Editing a minibinder against Neisseria RdgC

The target, from the recombination-associated protein RdgC: TQLGLVWREQIAFILTQDFTLKRIQYLDVLQEEAESNGDDAAGLAFASQILMAESVSTMLEELVTYLGGWEQE

The starting binder, 82 residues long: SKREKALEKSLKDSKKDAKTLDKKFDKALKIADKLEDEAKKNGDKKLLKRAKKTKKLLKKFQKQSRKKYKKAFNVLEDAIND

Predicted structure:
Amino acid sequence: TQLGLVWREQIAFILTQDFTLKRIQYLDVLQEEAESNGDDAAGLAFASQILMAESVSTMLEELVTYLGGWEQE
Amino acid sequence: SKREKALEKSLKDSKKDAKTLDKKFDKALKIADKLEDEAKKNGDKKLLKRAKKTKKLLKKFQKQSRKKYKKAFNVLEDAIND
């Protein structure tokens, strides 16, 4: 069980680096610029990227939560 | 043009992020394999069940991640060609 905790923590650490949050912040700027220029196609493309990044982030949080729940079973 | 460069940069960055995440899943799967091996060696049935479930979830999420990024690539590529 102590060994299992060490390995669990290593897996969670690998997965918790949130590079997607920084990407979302930049994409927000790009979407706003495209929309202000009336470029609906580019705006949709950047919005689609934001939704994908948020979905990936949620997926990773679910996995990390599962790993954190080992002690609660 | 400035528009096309921004879209192409976003596509390049997205492909890099997808590759980075895929490598993170590969690394996590290797660790989960080691966890499974240690659980078998020690006869720890609870840890073994957890290791197997962790591997299953990692594989599922890796496949889902690839699918999500591919869909996003297609949307960016369509906007570039628009």

The site is largely helical, and the binder lays two helices across it. It includes a hydrophobic stretch, with target W7, I11, L60, L63 and W70, and a more mixed one, with target R23, F46, Q49 and M52. All structures and binding effects here are computed, with none measured in a laboratory. Each round edits the template, meaning the best design so far. Residues belong to the binder unless marked as the target's.

1. What does L35Q do, where a leucine in the first helix packs against target W7 and W70? The edit is predicted to stabilize the complex and enters the template. Q35 keeps only the W7 contact, while F25 gains target L63 and A28 gains target I11. The benefit may come from this resettling of the helix more than from the glutamine's own packing.

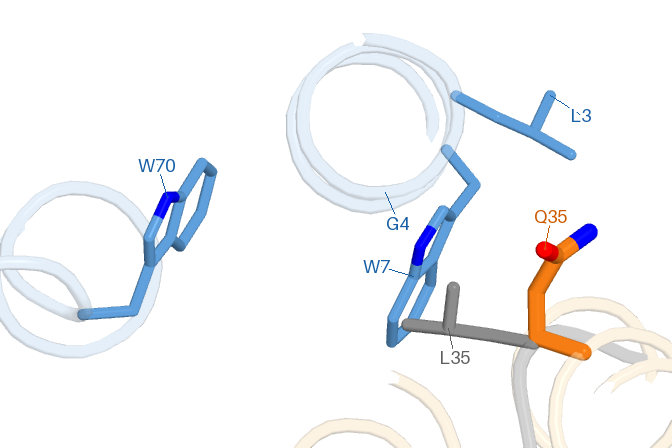
L35Q beside target L3, G4, W7 and W70, with the old side chain gray, the new one orange and the target's residues blue. Dashes in these pictures mark polar contacts in a single prediction; only those that persist from model to model count as bonds in the text.

2. How do I31L, L47Y and R50Y fare together? I31 touches target W7 and I11, and L47 touches target W7. R50 lies near target R8, pairs with target E73, and both packs against and hydrogen-bonds to target W70. The design is predicted to bind worse, so the template stays. Y50 keeps the W70 contacts but has no salt bridge, L31 trades W7 for target Q10, and Y47 moves to target T1 and G4. Losing W7 twice may matter, though no edit is tested alone.

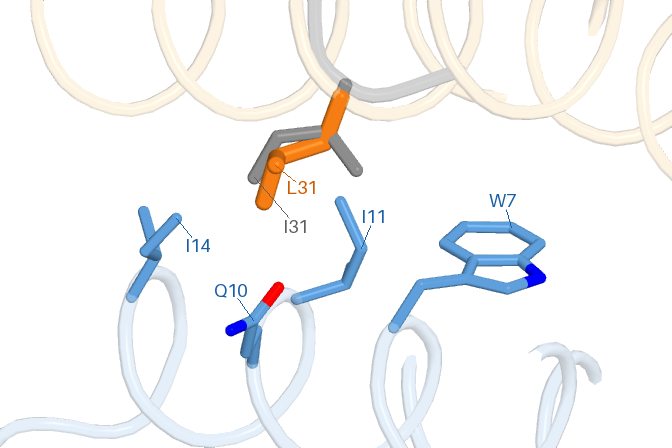
I31L with target W7, Q10, I11 and I14.

3. What follows from S10I, Q35V and Y69V, whose old side chains touch target F46, W7 and M52 respectively? By the model, this set is less likely to bind, and it is dropped. I10 reaches target Y26, L27, L30, F46 and Q49, V35 adds target L3, and V69 keeps M52. Meanwhile A72 loses its backbone hydrogen bond to target Q49. The added packing may come at the expense of the surrounding fit.

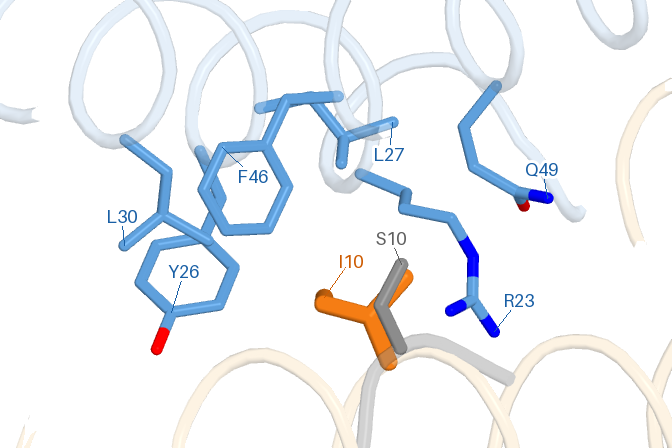
S10I among target R23, Y26, L27, L30, F46 and Q49.

4. What about S14N, Q64L and D82Q? S14 hydrogen-bonds to target Q49, Q64 grazes target M59, and the terminal D82 hardly reaches target A41. The combination is predicted to bind better and becomes the template. N14 keeps the hydrogen bond and also packs against Q49, L64 settles against M59, and Q82 stays peripheral. K9 now touches target Y26. A longer polar side chain by glutamine and a hydrophobic one by methionine both make sense, but the credit cannot be divided.

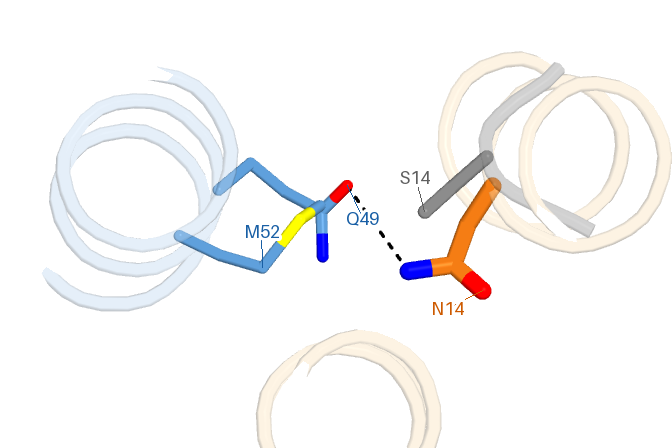
S14N with target Q49 and M52.

5. Does F61Y matter, given that the ring rests on target M59 and L63 from the second helix? The predicted binding is about the same, and the template keeps F61. Tyrosine touches the same two residues, which suggests that the ring does the work and the hydroxyl is simply tolerated.

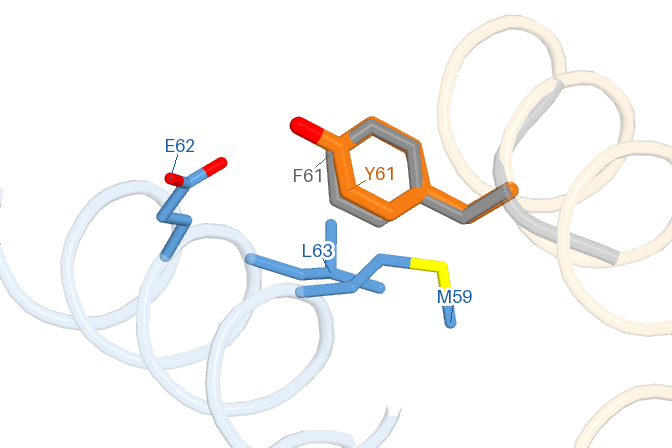
F61Y with target M59, E62 and L63.

6. What happens with K27I, R50H and A72S? K27 lies against target I14, and R50, near target R8, bonds to the backbone of target W70. A72 packs on target M52 and bonds to target Q49 through its own backbone. These edits are predicted to destabilize the complex and are left out. I27 only brushes I14, H50 touches W70 without the hydrogen bond, and S72 still bonds to Q49 and touches M52. Any of the three could contribute.

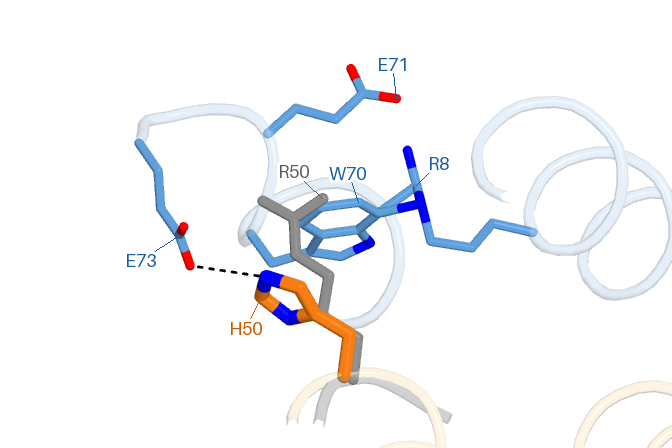
R50H with target R8, W70, E71 and E73.

7. What does A28L do to a first-helix position that sits against target I11? The design is less likely to bind, by the model, so alanine stays. L28 touches target W7 and I14 instead. F25 loses target L15 and L60, and K24 loses its hydrogen bond to the backbone of target I14. The larger side chain probably pushes this stretch of helix out of its close fit.

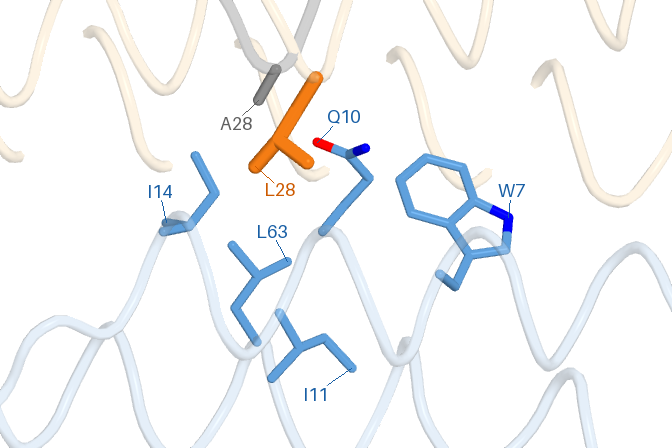
A28L with target W7, Q10, I11, I14 and L63.

8. What if A28L comes with K53R and Y69F? In the template, A28 touches target I11, K53 touches target W70, and Y69 touches target M52 and V56. Predicted binding is far worse, and the set is discarded. R53 and F69 keep their partners, but L28 touches only target W7, L21 loses target L60, and the K24 backbone bond goes again. Crowding at 28 likely contributes, though the contacts do not explain why the loss exceeds that from A28L alone.

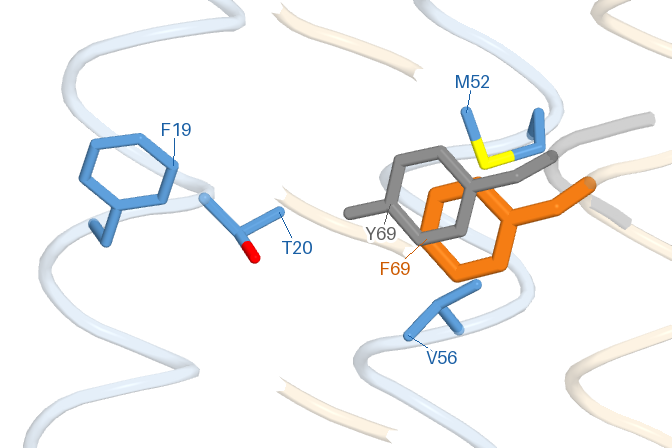
Y69F with target F19, T20, M52 and V56.

9. Where do K9Y, T54M and L76Y lead? K9 touches target Y26 near the like charge of target R23, T54 packs against target W7 and L67, and L76 against target A45 and Q49. They are predicted to destabilize the complex greatly, and none is kept. Y9 finds no lasting partner, M54 adds target R8, I11 and W70, and Y76 adds target F46. K24 again loses its bond to target I14, so the extra bulk may be prying the surfaces apart.

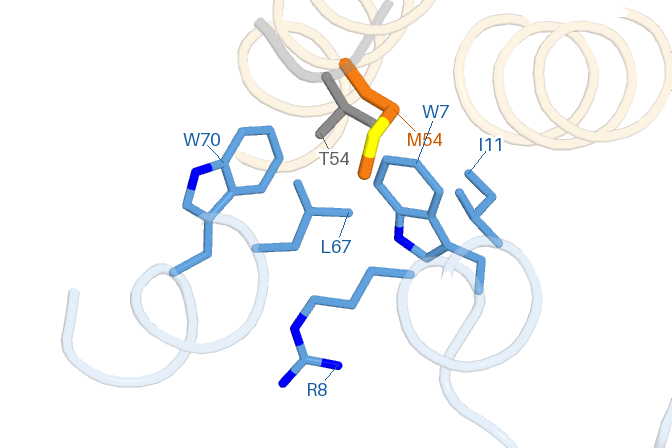
T54M among target W7, R8, I11, L67 and W70.

10. How does the complex respond to Q35F, Y69H and L76K? Q35 touches target W7, Y69 covers target M52 and V56, and L76 meets target A45 and Q49. The model makes this design much less likely to bind, leaving the template unchanged. F35 adds target L3, but H69 loses V56, K76 makes no stable contact, and N14 loses its hydrogen bond to Q49. Putting more polar side chains at two packing positions is a plausible cause.

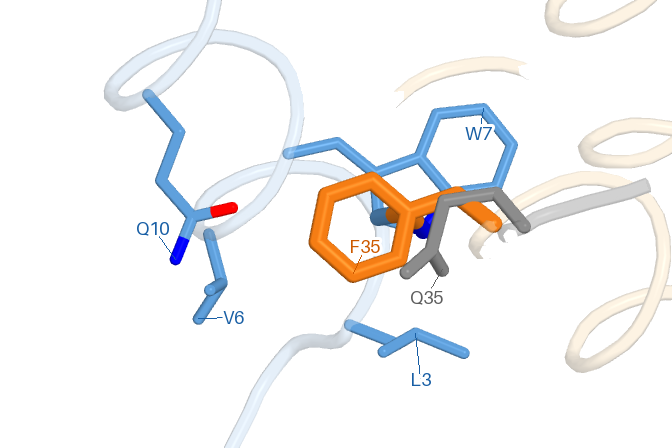
Q35F with target L3, V6, W7 and Q10.

11. What is the effect of L58A, where the leucine reaches from the second helix to target I11? Binding is predicted to be worse, and L58 remains. Alanine loses I11 and only grazes target L63, while K53 loses target W70. The shorter side chain probably leaves a gap in the hydrophobic packing.

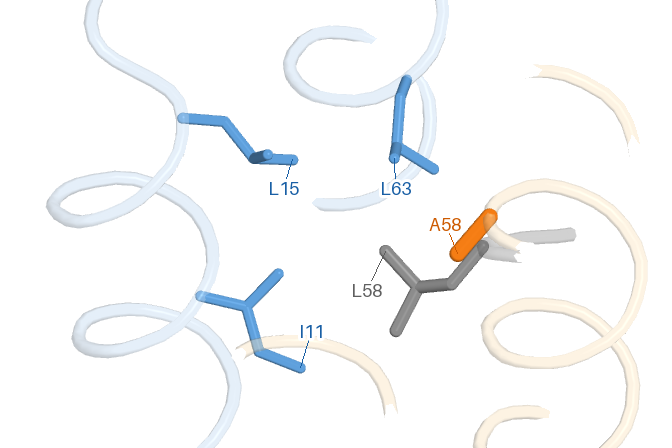
L58A with target I11, L15 and L63.

12. What does A72S do alone, at the alanine that touches target M52 and bonds through its backbone to target Q49? It is predicted to destabilize the complex and is not adopted. Serine has the same partners, so the contacts offer little explanation. A partly buried hydroxyl or serine's weaker preference for helices could be responsible. This edit may account for some of the loss in round 6.

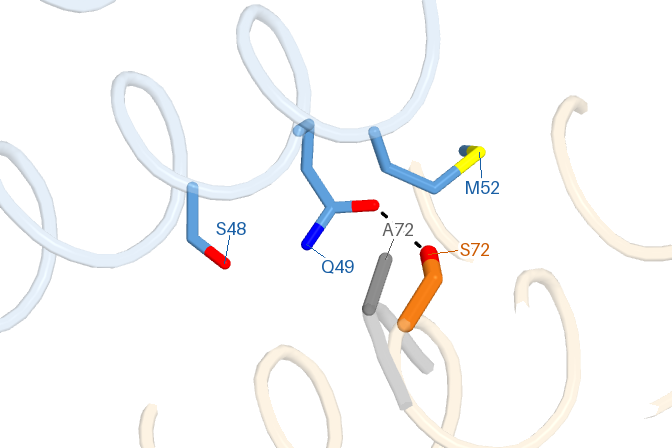
A72S with target S48, Q49 and M52.

13. How do R50K, T54A and F61Y combine? R50 bonds to the backbone of target W70, T54 touches target W7 and L67, and F61 touches target M59 and L63. By the model, the design is about as likely to bind as the template, which stays. K50 packs on W70 without the bond and is still near target R8. A54 touches W7 and W70, and Y61 adds target Y66 and a hydrogen bond to target E62. Either each edit is mild or their effects cancel.

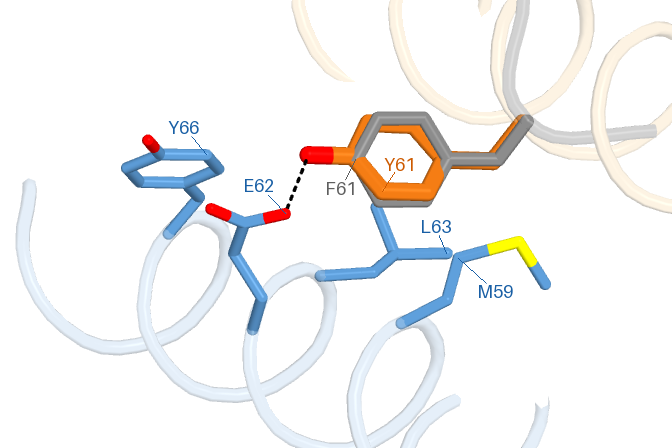
F61Y with target M59, E62, L63 and Y66.

14. What comes of S10N, at the serine that rests against target F46? The design is predicted to bind far worse, so S10 is retained. N10 still touches F46, N14 gains a hydrogen bond to target R23, and K9 loses target Y26. These shifts hardly explain so large a drop. An amide may be costly to bury here, and since isoleucine was also part of a losing set, space may be limited.

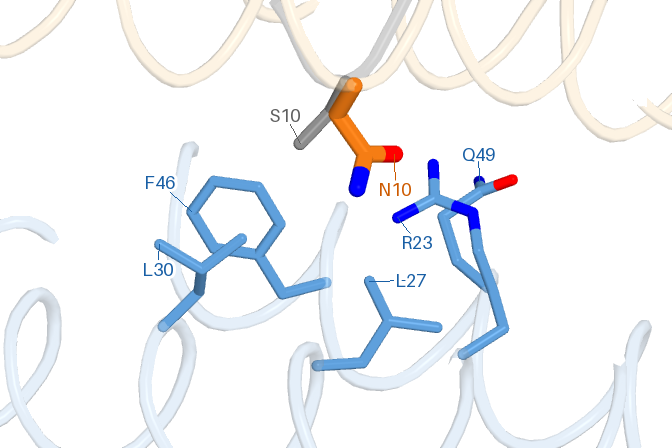
S10N with target R23, L27, L30, F46 and Q49.

15. What do N14H, K46Y and L58Y bring? N14 bonds to target Q49, K46 scarcely meets target E73, and L58 packs against target I11. The set is predicted to be strongly destabilizing and is dropped. The binder shifts on the target: H14 leaves Q49 for target L27 and M52, Y46 packs on E73, and Y58 moves to target F13 and L63. K24 also loses its backbone bond. The rings at 14 and 58 may be too large for the original arrangement.

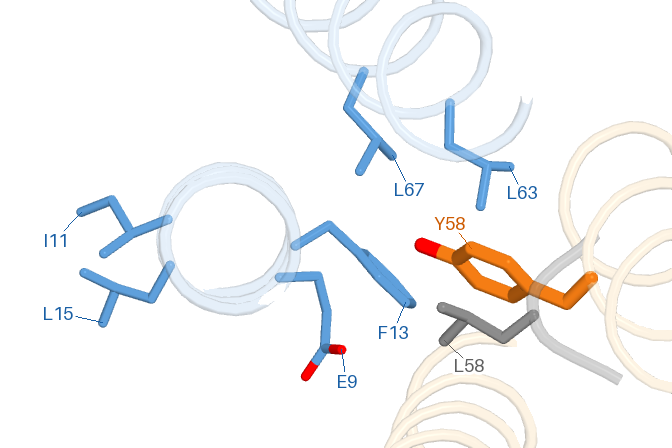
L58Y with target E9, I11, F13, L15, L63 and L67.

16. Does D13E change anything, where aspartate packs against target R23 and forms a salt bridge with it? It makes the design less likely to bind, by the model, and D13 stays. Glutamate keeps both interactions, so the contacts give no clear reason. Perhaps the shorter acid holds the arginine in a more favorable position.

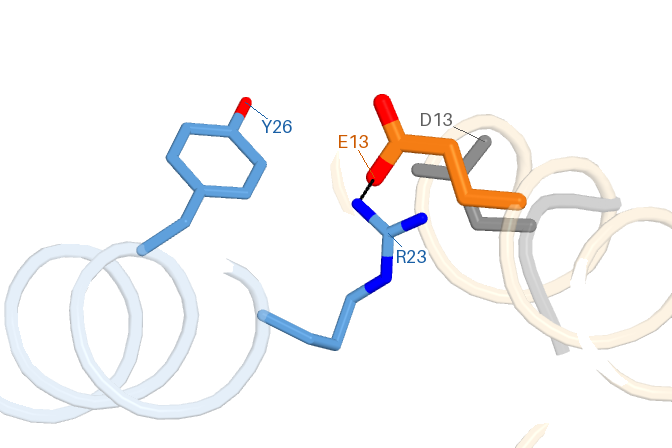
D13E with target R23 and Y26.

The best design overall is the template from round 4, which carries S14N, L35Q, Q64L and D82Q. It is predicted to bind better than the start, with a confidently modelled interface.

Its sequence: SKREKALEKSLKDNKKDAKTLDKKFDKALKIADKQEDEAKKNGDKKLLKRAKKTKKLLKKFQKLSRKKYKKAFNVLEDAINQ

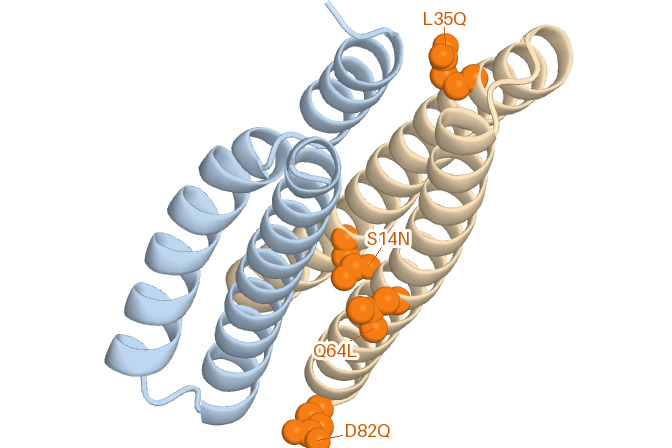
The final complex, with the target pale blue, the binder pale orange and the side chains that differ from the start as orange spheres.

The predictions favor hydrophobic side chains of the right size along the target's helices. L21, F25, I31, L57 and L58 cover target W7, I11, L15, F19, L60 and L63, while F61 and L64 meet target M59, and Y69 and L76 span target V56, M52 and A45. Position 58 does best with leucine, 61 accepts phenylalanine or tyrosine, and 35 prefers glutamine to leucine beside target W7. Small residues are favored at the close approaches: serine at 10 against target F46, alanine at 28 against target I11, and alanine at 72 against target M52.

The favored polar pattern has D13 and D17 paired with target R23, R3 with target D39, N14 and the A72 backbone bonded to target Q49, and K24 bonded to the backbone of target I14. That last bond disappears in several designs predicted to bind worse. The predictions weigh against leucine at 28, asparagine at 10, serine at 72, alanine at 58 and glutamate at 13 and, less certainly, against added bulk at 54 and 58 or charge at 76. On this target, a side chain that touches more residues does not reliably improve predicted binding.